The binder covers a largely helical face of a RelE/ParE family toxin from a type II toxin-antitoxin system, along with the neighboring strands and loops. Alanine, leucine, methionine and aromatic side chains make up much of this surface, with charged residues among them. The binder is a 75-residue miniprotein that lays two helices against it. All structures and effects described here are computed predictions, not measurements.

Target sequence: MNRWLKTRHFDRWMRKTPLTDSALRLAIGEMQQGLIDADLGGGVVKKRVGLPNQGKRGGFRTLLATNKCGLWIFIFGFEKSARGNIAPQELAALRMLARDMLRWDADTLEIAIRDGSLIEIALDT

Starting binder sequence: SPAEDADYISLLEFLLAHVKLRRAIVRKGGVPDGKEYVRRDGRALYELFKDAPNAEARALAREIGEVGENPDAND

The two are predicted to dock like this:
């Protein structure tokens, strides 16, 4: 099953930024080729996402829940300029979320999508 | 820092929405042992954040714990 998703929380955060779903799709493509910035355990990975005209140096840090196969869920994001790193308590909570969501079957994922708690990343246009 | 405080509150709001979603999914019968996971996760998340330095964060943490203690409730 191939589902490229973001949480409603991540979507609200990204709407305050110049990030687009296109940038997220490019990031997943890179991660599928093994380009993951950090594996934080528990199904949580870190990926730097840049803007097309700025590269990745000054861009955004994102965390995903993923089985590194077909399921990629953006769950947390921040700008490096706004904070240095994720706090231990935040990471612990994100790992619990990842454990939950990565165990969900297709019907459960669909419930979350219909609820609006998970949002599909828009197709490239 | 103020940016980290804002991110903290935002994360806790998401965690609350997540445990409520878990509770709703359990109610629809989608996950075995789902009530125990709602209770366990609600308690664990409360314990992680109960001593947060911000009063709003502590209130959200308490709310998350209450969802876990009431796995049959509706929103």
């Amino acid at each position: 099953m191939n589902r490229w998703l973001k949480t409603r929380h991540f979507d609200r955060w990204m709407r305050k930024t110049p990030l687009t779903d296109s940038a997220l799709r490019l990031a997943i493509g890179e991660m599928q080729q093994g380009l993951i910035d950090a594996d934080l355990g528990g199904g949580v990975v870190k990926k730097r996402v840049g803007l097309p005209n700025q590269g990745k140096r000054g861009g955004f840090r994102t965390l995903l829940a993923t089985n590194k196969c077909g399921l990629w869920i953006f769950i947390f994001g921040f700008e490096k300029s706004a904070r240095g790193n994720i706090a231990p308590q935040e990471l612990a909570a994100l790992r619990m979320l990842a454990r939950d969501m990565l165990r969900w079957d297709a019907d459960t994922l669909e419930i979350a999508i219909r609820d609006g708690s998970l949002i599909e990343i828009a197709l490239d246009t | 820092s103020p940016a980290e405080d804002a991110d903290y509150i935002s994360l806790l709001e998401f965690l609350l929405a997540h445990v409520k979603l878990r509770r709703a999914i359990v109610r629809k019968g989608g996950v075995p042992d789902g009530k125990e996971y709602v209770r366990r996760d609600g308690r664990a998340l409360y314990e992680l954040f109960k001593d947060a330095p911000n009063a709003e964060a502590r209130a959200l943490a308490r709310e998350i714990g209450e969802v876990g203690e009431n796995p049959d409730a509706n929103d």

The binder's first helix runs from R83 of the target past L97 to T108, and its second lies over target A93 and M96. Each design is made from, and compared with, the best one so far, called the parent sequence.

The first design carries G29K, in the first helix, where glycine makes no steady contact with the target. The mutation is predicted to boost affinity greatly. The lysine forms salt bridges with target D105 and D107 and a hydrogen bond to T108, although binder D7 loses its salt bridge to target R83. Placing a positive charge beside an acidic patch probably explains the gain. G29K enters the parent sequence.

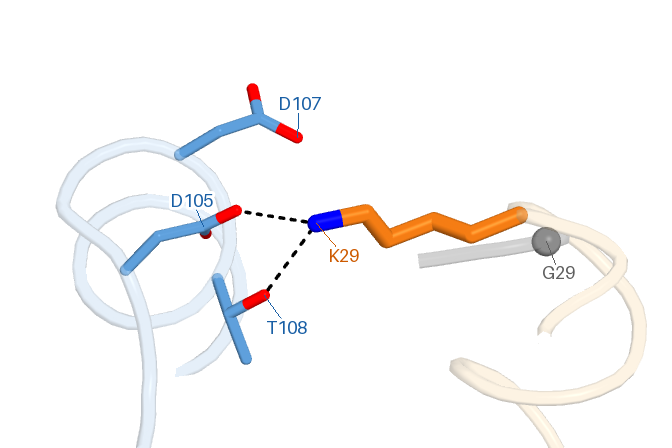
G29K beside target D105, D107 and T108, with the old residue in gray, the new one in orange and target residues in blue. In every panel, a dashed line is a polar contact in that particular model; the discussion ignores those that don't recur across predictions.

R22V replaces a first-helix arginine that forms a salt bridge with target D100. Set against the parent sequence, it is predicted to be equivalent. The valine only grazes target D100 and W104, so the salt bridge seems to add little, as is common for ion pairs that compete with water. The mutation is not kept.

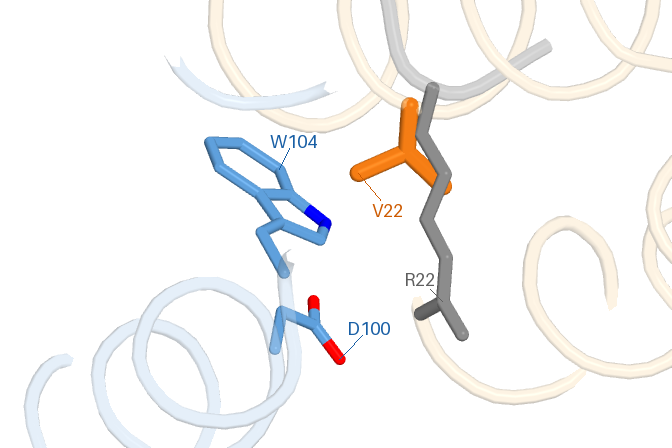
R22V with target D100 and W104.

L11H and F14S change two hydrophobic residues of the first helix. The leucine rests against target H9 and E90, and the phenylalanine against T7, R8, H9 and L97. This form of the binder is expected to grip the target less tightly. The histidine meets target F76 and L94 and hydrogen bonds to the E90 backbone, but the serine retains only H9. Lost nonpolar packing is a likely cause, though neither mutation can be blamed alone. Both are dropped.

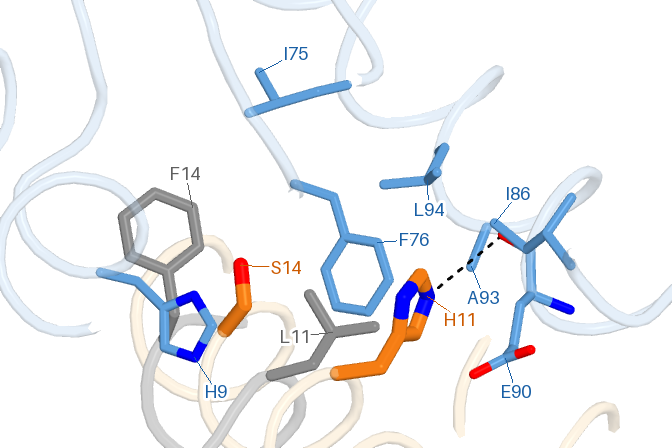
L11H and F14S among target H9, F76, E90 and L94.

In the second helix, L48F enlarges a leucine that sits on target A92 and A93. It makes predicted binding much weaker. The ring touches both alanines and also target Q89 and M96, while binder L21 and I25 lose contact with target D115 and I111, respectively. The ring may be too bulky for this close approach of helices, shifting the binder as a whole. Leucine stays.

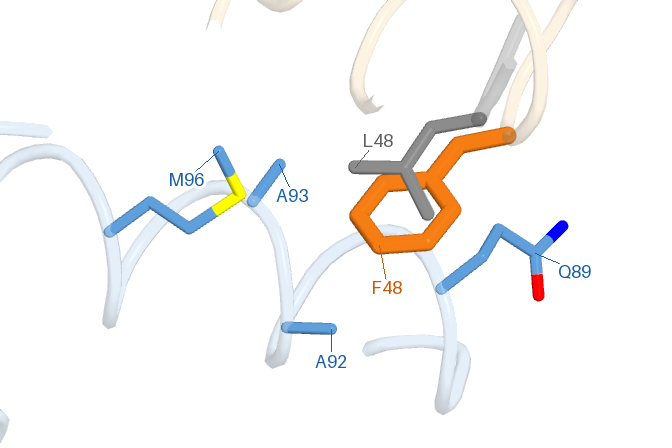
L48F against target Q89, A92, A93 and M96.

The next design pairs F14L with D41L. Binder F14 contacts target T7, R8, H9 and L97, while D41, in the second helix, lies on target M96 and near the like charge of D100. Together the mutations are predicted to raise affinity. L14 packs against target H9, F76 and L97, and L41 only brushes M96 and D100. The pair plausibly relieves charge repulsion while keeping position 14 hydrophobic, but the contributions cannot be separated. Both join the parent sequence.

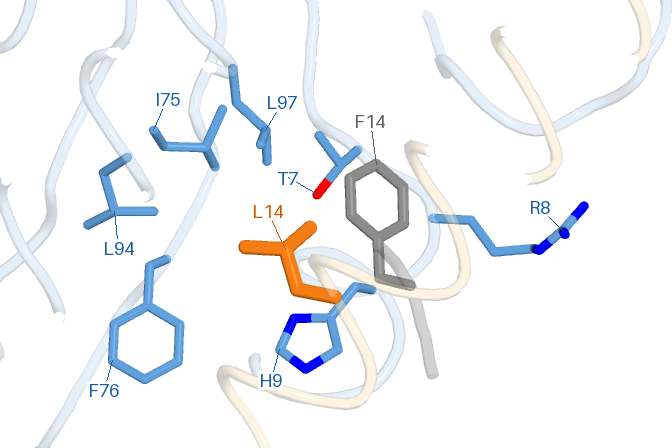
F14L surrounded by target T7, H9, F76 and L97.

D7T, L11F and L15I alter successive turns of the first helix, where D7 touches target R83, L11 touches target F76, E90 and L94, and L15 touches target A93 and L97. In predicted binding, this design is on a par with the parent sequence. T7 adds target F76, F11 adds target A93, and I15 keeps the same partners. Binder L14 loses target L97, so packing may simply be redistributed. None is carried forward.

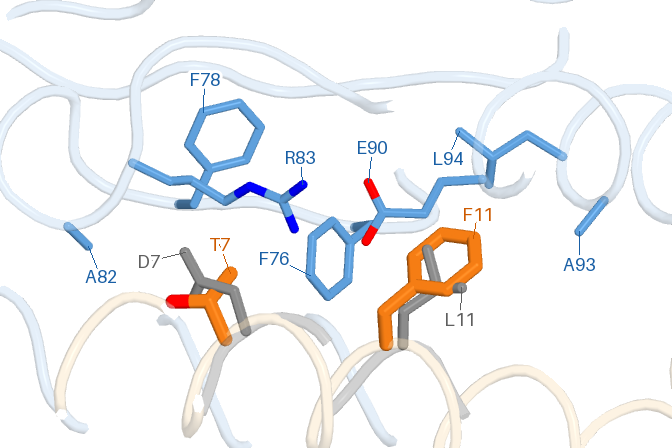
L11F and D7T near target F76, R83, E90, A93 and L94.

D7W and R22Y put aromatic rings in place of the aspartate beside target R83 and the arginine paired with target D100. This form is modelled to grip the target about as tightly as the parent sequence. The tryptophan spreads over target F76, F78, R83 and E90, and the tyrosine lies against D100 and W104. The contacts do not explain why this broader coverage brings no gain. The parent sequence is unchanged.

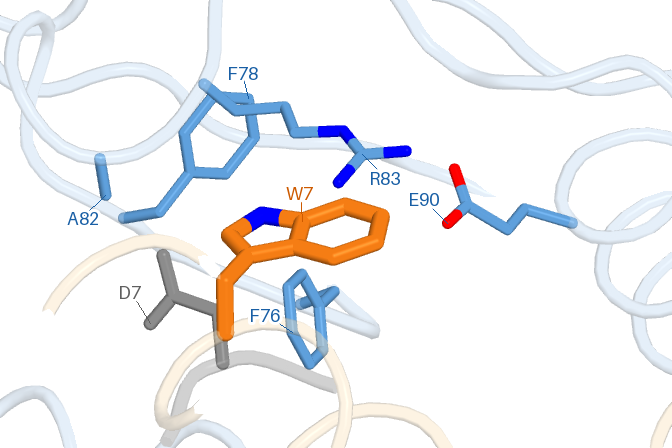
D7W with target F76, F78, R83 and E90.

Another design combines D7F, R39I and A52E. Binder D7 contacts target R83, whereas R39 in the second helix and A52 in a loop have no steady partner on the target. The three leave predicted binding essentially no different. F7 reaches the same residues as the tryptophan, E52 hydrogen bonds to target Q89, and I39 stays out of contact. The added contacts seem to offer no net benefit, and the design is set aside.

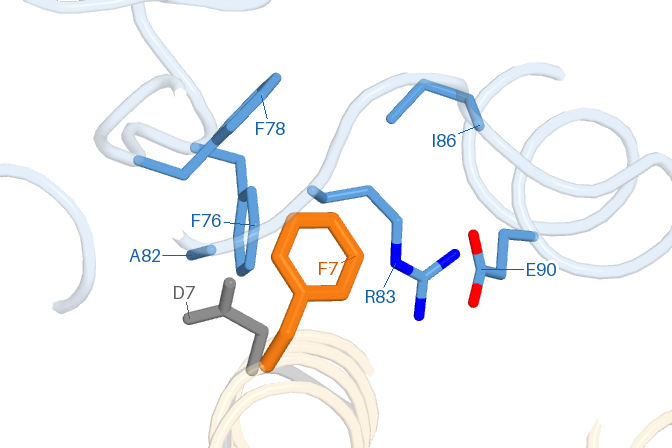
D7F next to target F76, F78, R83 and E90.

H18V, L48V and F49E involve both helices. The histidine hydrogen bonds to target D100 and nestles against L97, M101 and W104. The leucine contacts target Q89, A92, A93 and M96, and the phenylalanine covers Q89 and A93. These mutations are predicted to compromise affinity severely. V18 keeps only target L97, and V48 and E49 scarcely reach the target. Thinning the contacts of both helices at once probably accounts for the loss, though no single mutation is isolated. All three are discarded.

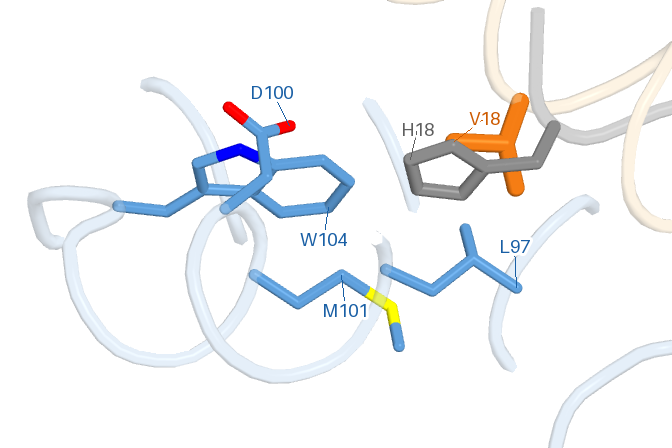
H18V facing target L97, D100, M101 and W104.

D7F, Y8V and R22V all lie in the first helix. Binder D7 touches target R83, Y8 hydrogen bonds to target Q89 and leans on E90, and R22 pairs with target D100. Relative to the parent sequence, predicted binding is better. F7 packs against target F76, F78, R83 and E90, while both valines make only glancing contact. Aromatic packing may help, yet D7F and R22V have each appeared in a design with no gain. The benefit could therefore come from Y8V or from the combination. All three enter the parent sequence.

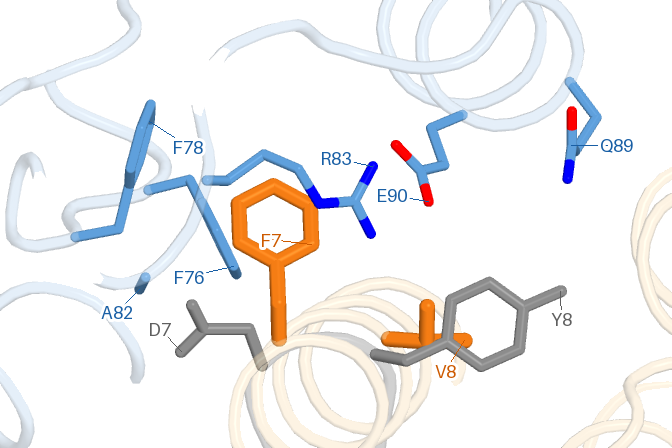
D7F and Y8V beside target F76, F78, R83, Q89 and E90.

Farther along that helix, L21N replaces a leucine touching target W104, A112 and S117, and I25L replaces an isoleucine touching W104 and T108. The resulting binder is expected to hold the target about as tightly. N21 gives up the nonpolar contacts but hydrogen bonds to target S117, L25 adds target I111, and binder K28 gains a salt bridge with target D115. These changes may offset one another. Neither mutation is kept.

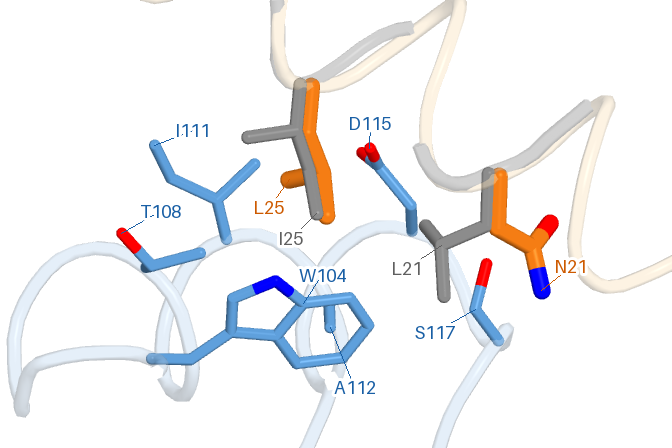
I25L and L21N with target W104, T108, I111, A112 and S117.

L11K and L45I change one leucine that contacts target F76, E90 and L94 and another, in the second helix, that contacts A93 and M96. They make little difference to computed binding. K11 forms a salt bridge with target E90 and still lies against F76, while I45 barely reaches its former partners. Lysine's long hydrocarbon stem may stand in for leucine while its tip finds an opposite charge. The parent sequence retains both leucines.

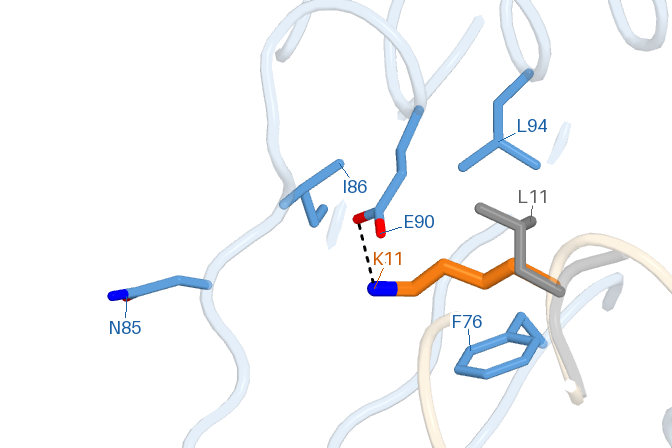
L11K near target F76, E90 and L94.

Among the residues changed by V19L, K28A and R39L, only the first-helix lysine has a steady contact, with target I111. The mutations are predicted to spare affinity. A28 hardly touches that isoleucine, and L19 and L39 remain off the interface, which suggests that these positions contribute little. None is adopted.

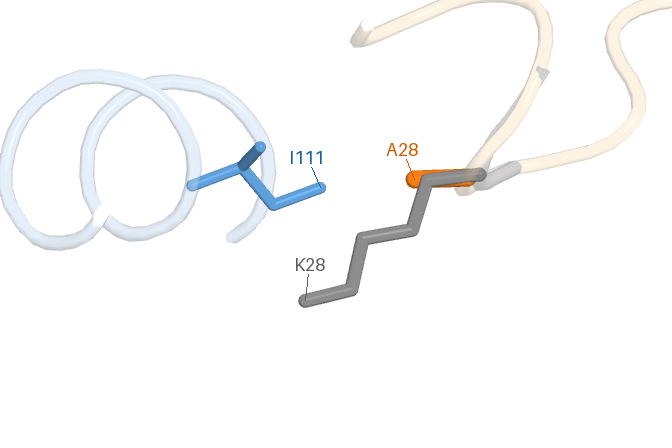
K28A beside target I111.

L15I, K28A and L45Y replace residues that rest, respectively, on target A93, on I111, and on A93 and M96. The design and the parent sequence come out about equal in predicted binding. I15 and A28 make only slight contact, while Y45 keeps the leucine's partners and hydrogen bonds to the target backbone at A93 and L97. Position 45 appears to have room for a ring, at least in this combination. The parent sequence stands.

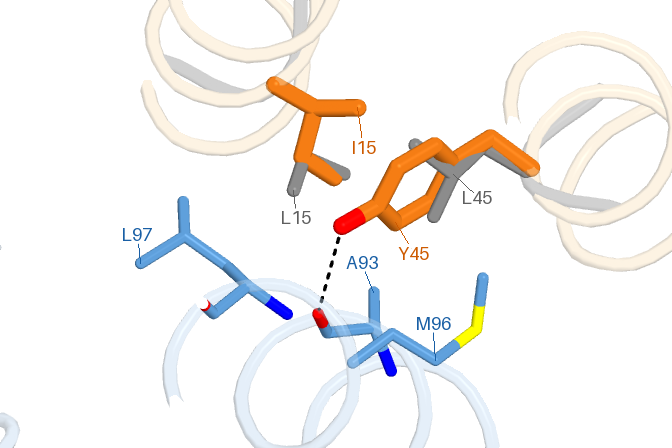
L45Y and L15I over target A93, M96 and L97.

P32E changes a binder loop residue that has no lasting contact with the target. The P32E form is predicted to grip about as tightly. The glutamate also finds no partner, presumably because it lies too far from the interface. Proline is retained.

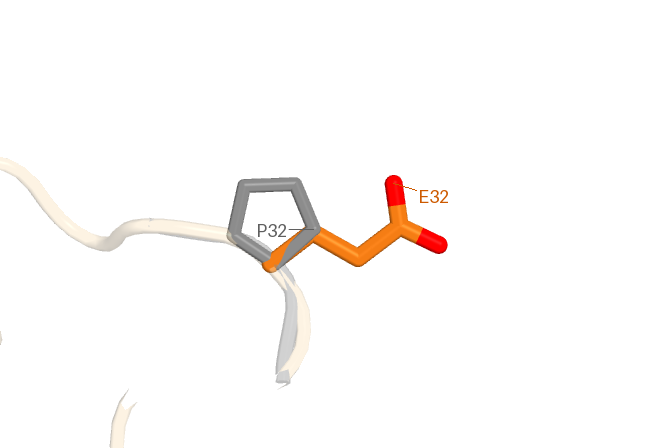
P32E, with no target residue close enough to be drawn.

Y37N and L48N both fall in the second helix. The tyrosine hydrogen bonds to target D100 and R103, and the leucine lies against Q89, A92 and A93. The pair leaves modelled binding much the same. N37 loses contact with the target, while N48 touches target Q89 and hydrogen bonds to its backbone. The tyrosine's bonds thus seem dispensable here, and position 48 appears to accept a polar residue of similar size more readily than a large ring. Neither mutation is taken up.

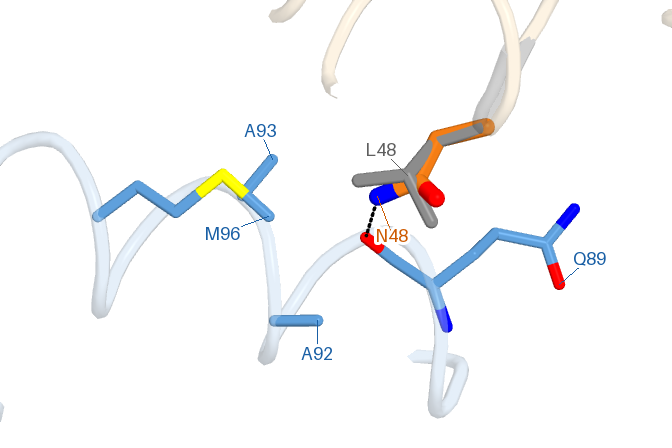
L48N with target Q89, A92, A93 and M96.

A44R lengthens a second-helix residue that touches target M96. The mutation is predicted to leave affinity about where it is. The arginine rests on the same methionine and forms no salt bridge, so its charge probably goes unused. Alanine stays.

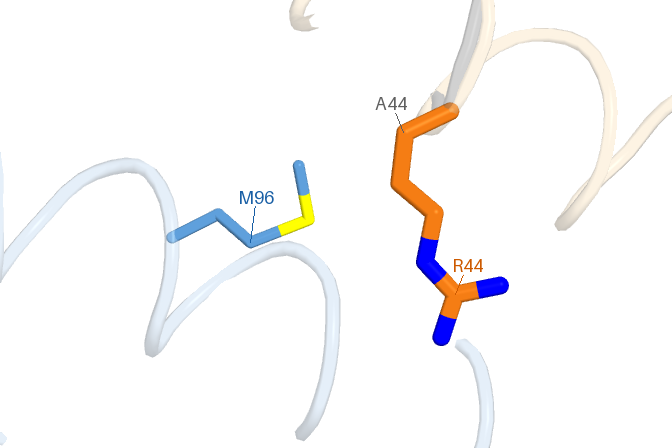
A44R against target M96.

The best design overall carries D7F, Y8V, F14L, R22V, G29K and D41L. Its predicted binding is far better than that of the starting binder, and its interface is modelled with confidence.

Best binder sequence: SPAEDAFVISLLELLLAHVKLVRAIVRKKGVPDGKEYVRRLGRALYELFKDAPNAEARALAREIGEVGENPDAND

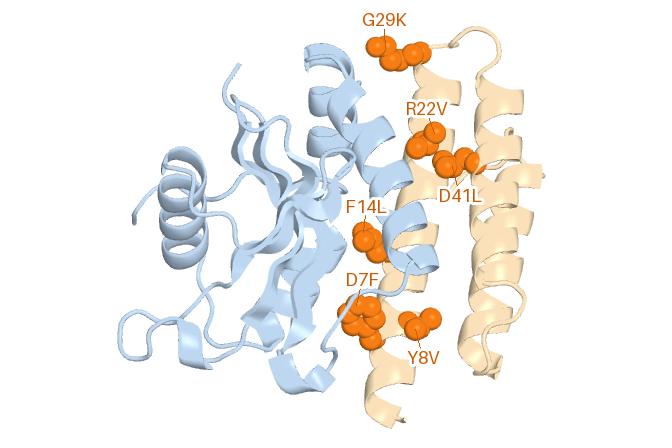
The whole complex, with the target in pale blue, the binder in pale orange and the side chains that differ from the start as orange spheres.

The predictions favor a binder whose first helix carries most of the interface. The clearest preference is for lysine at position 29, next to the acidic patch around target D105. At the other end, binder F7, L11 and L14 gather around target F76, though a ring at position 7 does not ensure a gain. Position 14 is best kept hydrophobic, while position 11 also accepts phenylalanine or lysine in the combinations tried. In between, binder H18 offers both packing and a hydrogen bond to target D100, and binder L21 and I25 cover target W104. Valine suffices at positions 8 and 22.

On the second helix, the favored design has nonpolar side chains at positions 45, 48 and 49, over target A93 and its neighbors, and an uncharged residue at position 41, near target D100. The predictions argue against a bulky ring at position 48, against making positions 11 and 14 polar together, and against shortening residues 18 and 48 while placing a charge at 49. Changes away from the interface, at positions 19, 32 and 39, show no predicted benefit.